Engineer: What is the target, and what are we starting from?

Analyst: The target is a sulfurtransferase TusA family protein from Candidatus Bathyarchaeota archaeon, possibly just one domain of it. The binder is a small helical protein of 86 residues.

Target sequence: MSSEISSKPHVIDVRGYSCPYPQYFTMRALRTLREDEVLEILLDNLPSLEIVQDYARKHGCKSVSAEKIGDNVWKITIRK

Starting binder sequence: SLSPEDREEFKAMLAEKVRELGDEEMREQFMRHYGVDEEEFEEVIDAFDAVLEVDGDDEEFEEAMENAERIMSKLYKRRQELEEAQ

Structure prediction before any mutation:
């Protein structure tokens, strides 16, 4: 088995889903993420943008940021 | 699978969403947004209620969630098709 640390982000696309499904997908993804791995989440729902970030911060992720990457497309980046 | 605490947090959020969709104006807005009729809307509500009714069984919770996710995925695809047709 390789001992190298993966640097590739895990990406989930939850565009089109209303609250609370983006939160559910985030909760599930973060539980499987290893320390220092990165999760990227694609959103098109502004209320979910803040809720997902707040969840990640409450659960001790090392960094949480969001950026708008297109018309009605936001990306949240979480490092565990 | 989610921790017991995360499941209860999610169920609380889902219950609030179901309560919101009980309002006639919110129901009509949801149905117009996804292009669904009353039967399809009731299918969504039934799927959400099935998640809320699971008590303590991880496998039952995950199965109910997978069903609800499948239904919502169909609605998302329909919404995308409606936007492309405009």
């Amino acid at each position: 088995m390789s001992s190298e640390i993966s640097s590739k982000p895990h990406v989930i696309d939850v565009r089109g889903y209303s609250c609370p499904y983006p939160q559910y997908f985030t909760m599930r993804a973060l539980r499987t993420l290893r320390e220092d791995e990165v999760l990227e989440i694609l959103l098109d729902n502004l209320p979910s943008l803040e809720i997902v970030q707040d969840y990640a911060r409450k659960h001790g992720c090392k960094s949480v940021s969001a950026e708008k990457i297109g018309d009605n497309v936001w990306k949240i980046t979480i490092r565990k | 699978s989610l921790s017991p605490e995360d499941r209860e947090e999610f169920k609380a959020m889902l219950a609030e969403k179901v309560r919101e969709l009980g309002d006639e104006e919110m129901r009509e807005q949801f149905m117009r947004h996804y292009g669904v009729d009353e039967e399809e809307f009731e299918e969504v509500i039934d799927a959400f209620d099935a998640v809320l009714e699971v008590d303590g069984d991880d496998e039952e919770f995950e199965e109910a969630m997978e069903n609800a996710e499948r239904i919502m995925s169909k609605l998302y695809k329909r919404r995308q098709e409606l936007e492309e047709a405009q």

Engineer: How does the starting design sit on the target?

Analyst: The prediction doesn't settle that. It gives no trustworthy placement, so I can't assign contacts to any binder residue yet. Nothing here was measured in a lab: structures are computed, and each effect is called from how a structure prediction model scores the interface. Whether any of these designs really binds is unknown.

Engineer: Take the binder's Y76, on its fourth helix. Between Y76W and the starting design, which is predicted to bind more strongly?

Analyst: Neither; the two look equivalent in the predictions, and the starting design stays the best design so far. The edit swaps one large aromatic side chain for another. Neither version is placed reliably, so there are no contacts to explain the result.

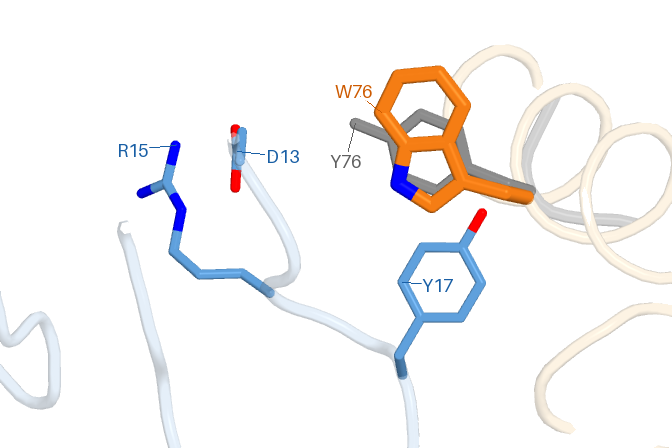
Close-up of Y76W, with the old side chain in gray, the new one in orange and target residues D13, R15 and Y17 in blue; the old binder is laid onto the new pose. The close-ups each come from a single predicted structure, whose polar contacts are dashed; some don't hold up in repeat predictions, and the text doesn't count them.

Engineer: Tell me plainly whether Q29E, on the binder's second helix, helps or harms predicted binding.

Analyst: Neither, really; the prediction barely moves, and the edit isn't kept. It trades a neutral, polar side chain for a negative one of similar size. With no dependable pose before or after, I can't say what either residue does at the interface.

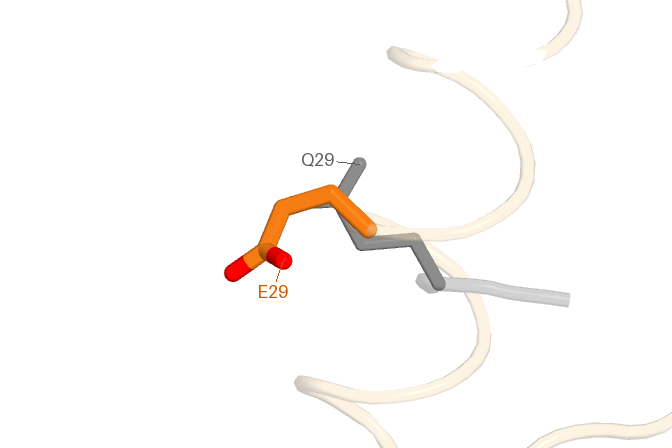
Close-up of Q29E, with no target residue close enough to be drawn.

Engineer: Back to Y76. Should Y76D be avoided?

Analyst: Not necessarily; it's predicted to be neutral, and the starting design remains the best design so far. Aspartate is small and negative where tyrosine is large and aromatic, yet even that change doesn't give a trustworthy pose. The contacts can't tell us why.

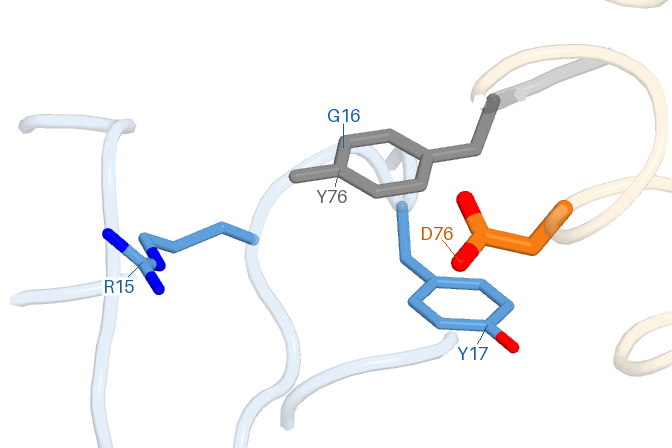
Close-up of Y76D, with target residues R15, G16 and Y17.

Engineer: And the opposite charge at that position: does the Y76R variant hold on to the target more tightly?

Analyst: Seemingly yes, and by a large margin in the predictions. Y76R is carried forward as the best design so far. The binder now has a confident pose, in which R76 forms a salt bridge with the target's D13, hydrogen-bonds to the backbone of D13 and R15, and packs against G16 and Y17. The likely reason is charge: a positive side chain suits the negative D13, which tyrosine, tryptophan and aspartate can't match.

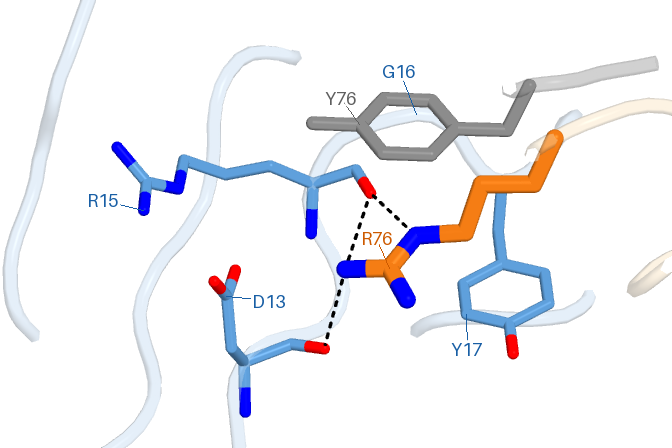
Close-up of Y76R, with target residues D13, R15, G16 and Y17.

Engineer: The next variant has two edits, K17H on the first helix and M65Y on the fourth. Ranked against the best design so far, which is predicted to bind more strongly?

Analyst: The best design so far, by a wide margin, so neither edit is kept. In it, the binder's K17 rests against the target's P20, and M65 packs against Y21 and Y24. The variant loses its confident pose, so its new contacts are unknown. Replacing flexible, greasy methionine with a bulkier aromatic may disturb the packing, but the edits came together and the blame can't be divided.

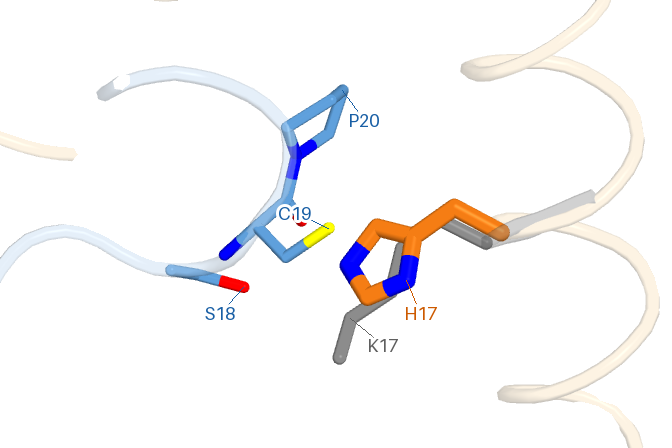
Close-up of K17H, with target residues S18, C19 and P20; the variant is laid onto the earlier design's pose.

Engineer: Tell me plainly whether E53A, on the third helix, helps or harms predicted binding.

Analyst: Neither, really; the predictions rank it level, and the best design so far stands. Glutamate's negative charge gives way to alanine's small, neutral side chain. Neither residue makes a steady contact with the target, which probably explains why the change matters so little.

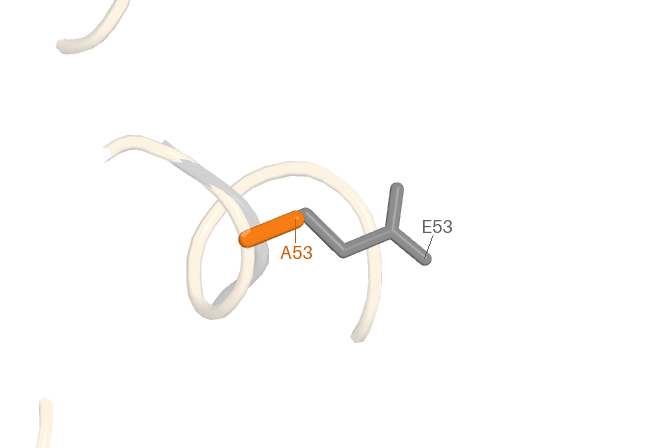
Close-up of E53A, with no target residue close enough to be drawn.

Engineer: Now L2P, in the loop before the first helix, together with R76Y. Should that pair be avoided?

Analyst: Yes, predicted binding drops sharply, and both edits are dropped. Before the change, the binder's L2 packs against the target's Y24 and M27, while R76 holds D13, R15, G16 and Y17. Afterwards there is no confident pose. R76Y removes the positive charge facing D13, a plausible cause, but L2P changes a contact residue too, so the loss can't be pinned on either edit.

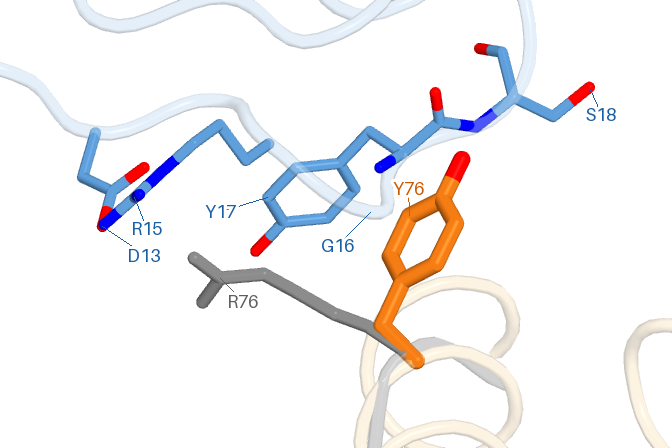
Close-up of R76Y, with target residues D13, R15, G16, Y17 and S18; the variant is laid onto the earlier design's pose.

Engineer: What about R76E by itself? Does that variant hold on to the target more tightly?

Analyst: Seemingly not; its predicted grip loosens greatly, and R76 stays. This time one edit accounts for the whole effect. Arginine's salt bridge with the target's D13 can't survive a switch to glutamate, and the confident pose goes with it. Two negative side chains would be expected to repel each other here.

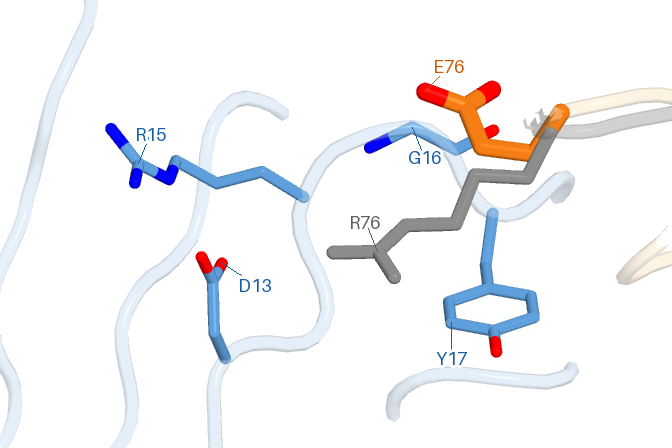
Close-up of R76E, with target residues D13, R15, G16 and Y17; the variant is laid onto the earlier design's pose.

Engineer: Next, K17E on the first helix with S73E on the fourth. Which is predicted to bind more strongly, this variant or the best design so far?

Analyst: The best design so far; the variant is plainly weaker in the predictions and isn't kept. The binder's residue 17 shifts from the target's P20 to C19, while residue 73 hydrogen-bonds to Y17 either way. Those contacts change little, so they don't really explain the drop. The variant does add two negative charges, but it can't show which one matters.

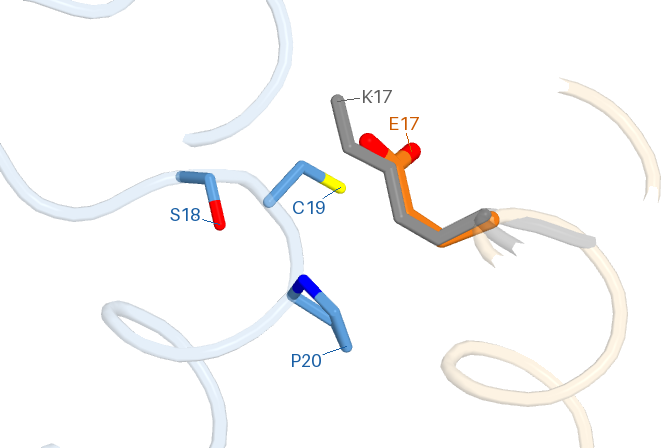
Close-up of K17E, with target residues S18, C19 and P20.

Engineer: Then M13T, on the first helix, with R76H. Tell me plainly whether the pair helps or harms.

Analyst: It harms predicted binding badly, and neither edit is carried forward. The binder's M13 packs against the target's P20, Q23 and I51; T13 keeps P20 and gains a hydrogen bond to Q23, but loses I51. H76 still bonds to the backbone of R15 and touches Y17, without the salt bridge to D13. Nearby, F10 moves from Y21 to M27. Smaller threonine and less strongly charged histidine could both cost something, and the pair doesn't separate them.

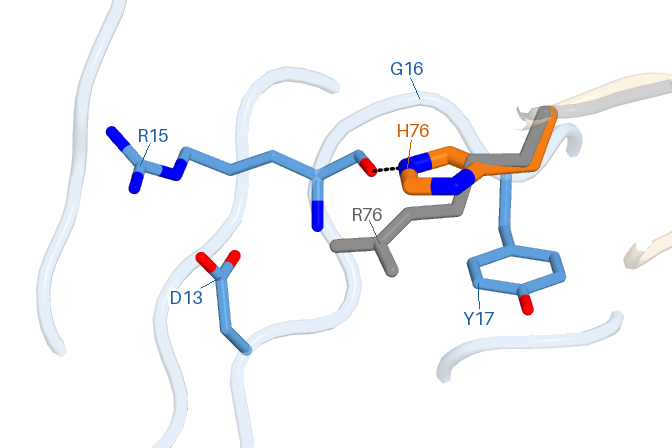
Close-up of R76H, with target residues D13, R15, G16 and Y17.

Engineer: L2 again, this time alone. Should L2T be avoided?

Analyst: Yes, predicted binding falls a long way, and L2 is retained. Leucine packs against the target's Y24 and M27, whereas threonine makes only marginal contact with Y24. The binder's D6 also loses its packing on M27 and Y55. A smaller, more polar side chain probably fills this greasy spot poorly.

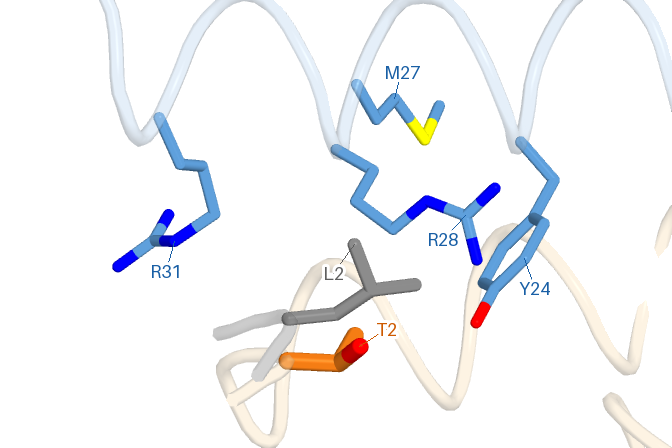
Close-up of L2T, with target residues Y24, M27, R28 and R31.

Engineer: Now D6L on the first helix and A68G on the fourth. Does that variant hold on more tightly?

Analyst: Seemingly not; its predicted grip is plainly looser, so the best design so far is unchanged. The binder's D6 packs against the target's M27 and Y55 and hydrogen-bonds to Y55. L6 keeps the packing but, having no polar group, loses the hydrogen bond. Meanwhile A68 packs against Y21, and G68 scarcely reaches it. Either loss could contribute, and the two edits weren't separated.

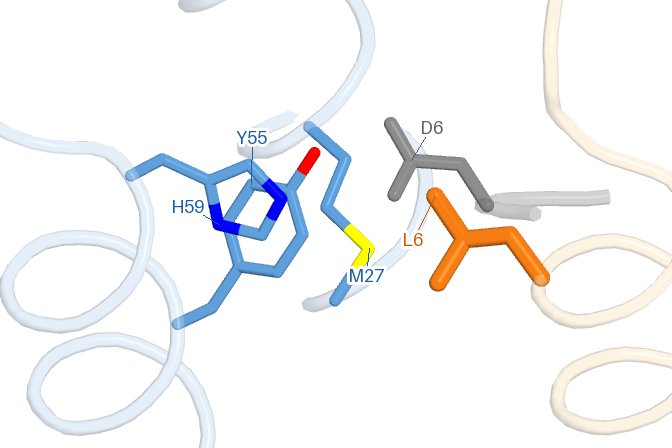
Close-up of D6L, with target residues M27, Y55 and H59.

Engineer: L2F keeps position 2 greasy, and it comes with E9Q on the first helix. Which is predicted to bind more strongly, this or the best design so far?

Analyst: The best design so far, by a large margin; both edits are left out. The binder's F2 still packs against the target's Y24 and M27, as L2 does. E9 packs against M27, but Q9 only grazes Q23. Further away, K17 loses P20 and Y34 loses its hydrogen bond to the backbone of S18. Phenylalanine's bulk may fit less well, but E9Q changed at the same time, so the cause stays open.

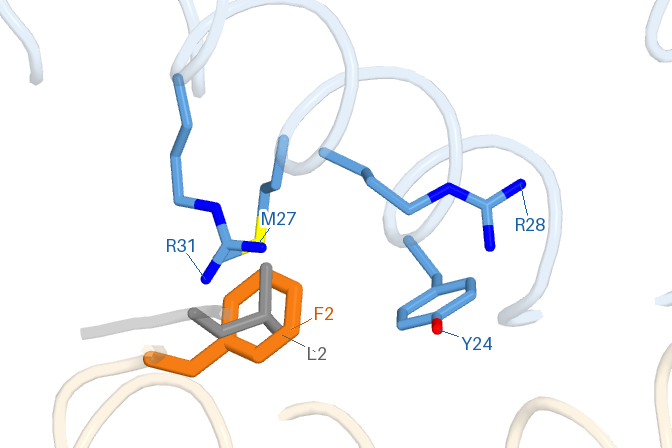
Close-up of L2F, with target residues Y24, M27, R28 and R31.

Engineer: Next come H33Y on the second helix and Q80L on the fourth. Tell me plainly whether they help or harm.

Analyst: They help: predicted binding is plainly better, and both are carried forward into a new best design so far. The contacts don't clearly say why. The binder's H33 has no steady partner, and Y33 only brushes the target's G16 and D44. Residue 80 makes no steady contact before or after. Y34 gains a hydrogen bond to S18, but M65 loses Y21, M72 loses S18, and S73 loses its bond to Y17. The gain belongs to the pair.

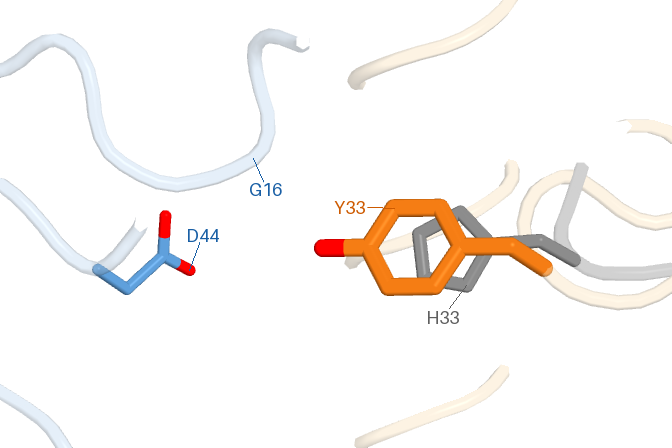
Close-up of H33Y, with target residues G16 and D44.

Engineer: On top of those, F48H on the third helix and E60R on the fourth. Should they be avoided?

Analyst: No, together they boost predicted binding plainly, and both join the best design so far. The binder's F48 packs against the target's Y21; H48 keeps that packing and adds a hydrogen bond to it. Histidine is aromatic and polar, which may suit a tyrosine partner better than phenylalanine. R60, like E60, has no steady contact, but its share in the gain wasn't tested separately.

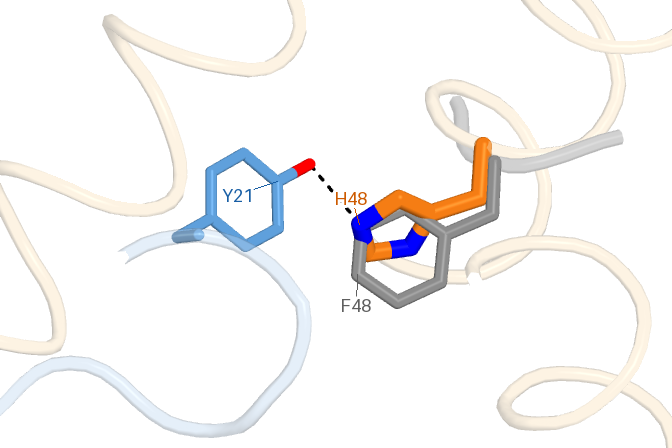
Close-up of F48H, with target residue Y21.

Engineer: Does a variant with S1P at the start of the chain and D58A on the fourth helix hold on more tightly?

Analyst: Seemingly not; its predicted grip stays similar, and neither edit is kept. The binder's residue 1 uses its own backbone to hydrogen-bond to the target's R31, and does so as serine or proline. Residue 58 has no steady contact in either form. With the contacts at both positions unchanged, a level result is unsurprising.

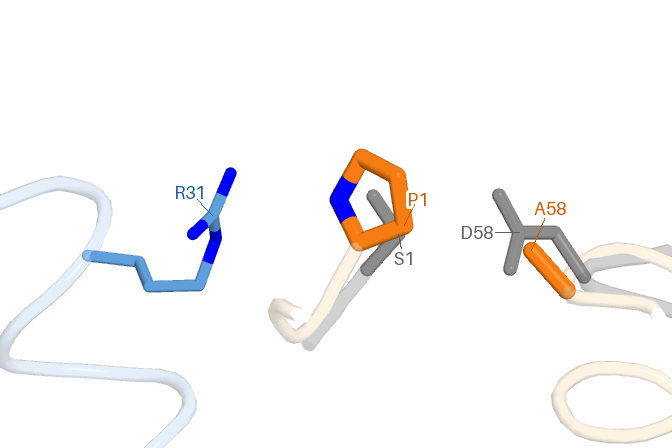
Close-up of S1P and D58A, with target residue R31.

Engineer: R76H came up earlier with a partner. By itself, which is predicted to bind more strongly, R76H or the best design so far?

Analyst: The best design so far; R76H is plainly weaker in the predictions, so R76 stays. H76 keeps its bond to the backbone of the target's R15 and its packing on G16 and Y17. It loses the salt bridge with D13 and the bond to that residue's backbone. Histidine usually carries less positive charge than arginine, a likely reason for the drop. The binder's M13, M72 and L80 also each lose a contact.

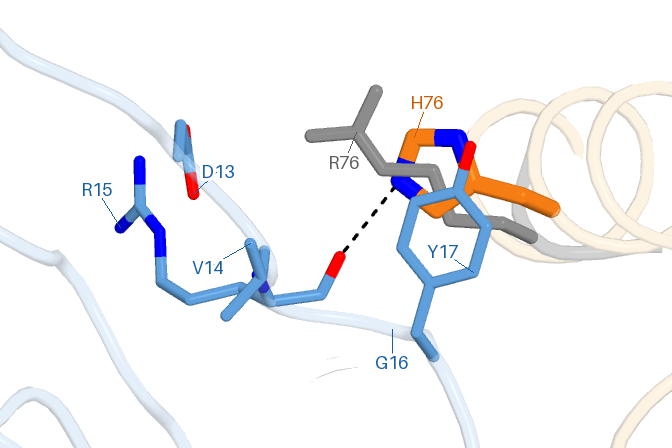
Close-up of R76H, with target residues D13, V14, R15, G16 and Y17.

Engineer: And K17E without S73E? Tell me plainly whether it helps or harms.

Analyst: Neither, really; predicted binding is about level, and K17 remains. Lysine and glutamate both pack against the target's P20, a neutral residue, so the sign of the charge probably matters little. That casts some suspicion on S73E in the earlier pair, but the rest of the binder had changed by now, so it isn't proof.

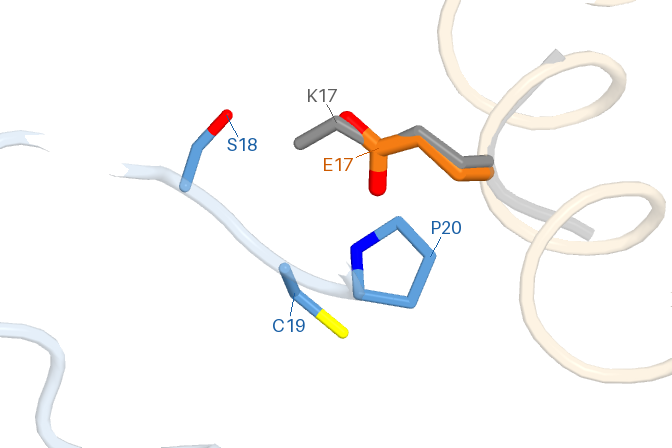
Close-up of K17E, with target residues S18, C19 and P20.

Engineer: So which design finishes on top, and what does it carry?

Analyst: The one with Y76R, H33Y, Q80L, F48H and E60R. It is predicted to be far better than the starting design, with a confident interface.

Final binder sequence: SLSPEDREEFKAMLAEKVRELGDEEMREQFMRYYGVDEEEFEEVIDAHDAVLEVDGDDERFEEAMENAERIMSKLRKRRLELEEAQ

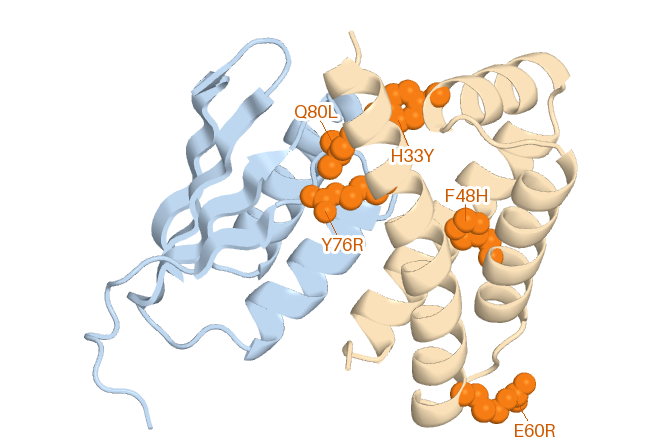
The whole final complex, with the target in pale blue, the binder in pale orange and the side chains that differ from the start as orange spheres.

Engineer: What does this target want from a binder, then?

Analyst: Above all, the predictions favor arginine at binder position 76, where it meets the target's D13, R15, G16 and Y17. Glutamate and histidine each lose ground there on their own, so avoid giving up the full positive charge; lysine is untested.

At position 2, they favor leucine against the target's Y24 and M27. Threonine alone is much worse; proline and phenylalanine also appear in losing variants, but each with a second edit.

Along the first helix, keep D6, which packs on M27 and Y55 and bonds to Y55, and M13, which packs on P20, Q23 and I51. Their replacements were tested only in pairs, so that advice is tentative. So is keeping E9, which in the final design packs on M27 and forms a salt bridge with K58. Position 17 tolerates either charge in the final background.

Facing the target's Y21, an aromatic side chain that can also hydrogen-bond, such as H48, looks favorable, though it arrived with E60R. H33Y and Q80L are worth keeping as a pair, without a firm reason. In short, the predictions favor a positive charge for D13, well-fitted greasy side chains around Y24, M27 and P20, and polar partners for the tyrosines. They warn against negative charge beside D13 and small, polar replacements in the greasy contacts.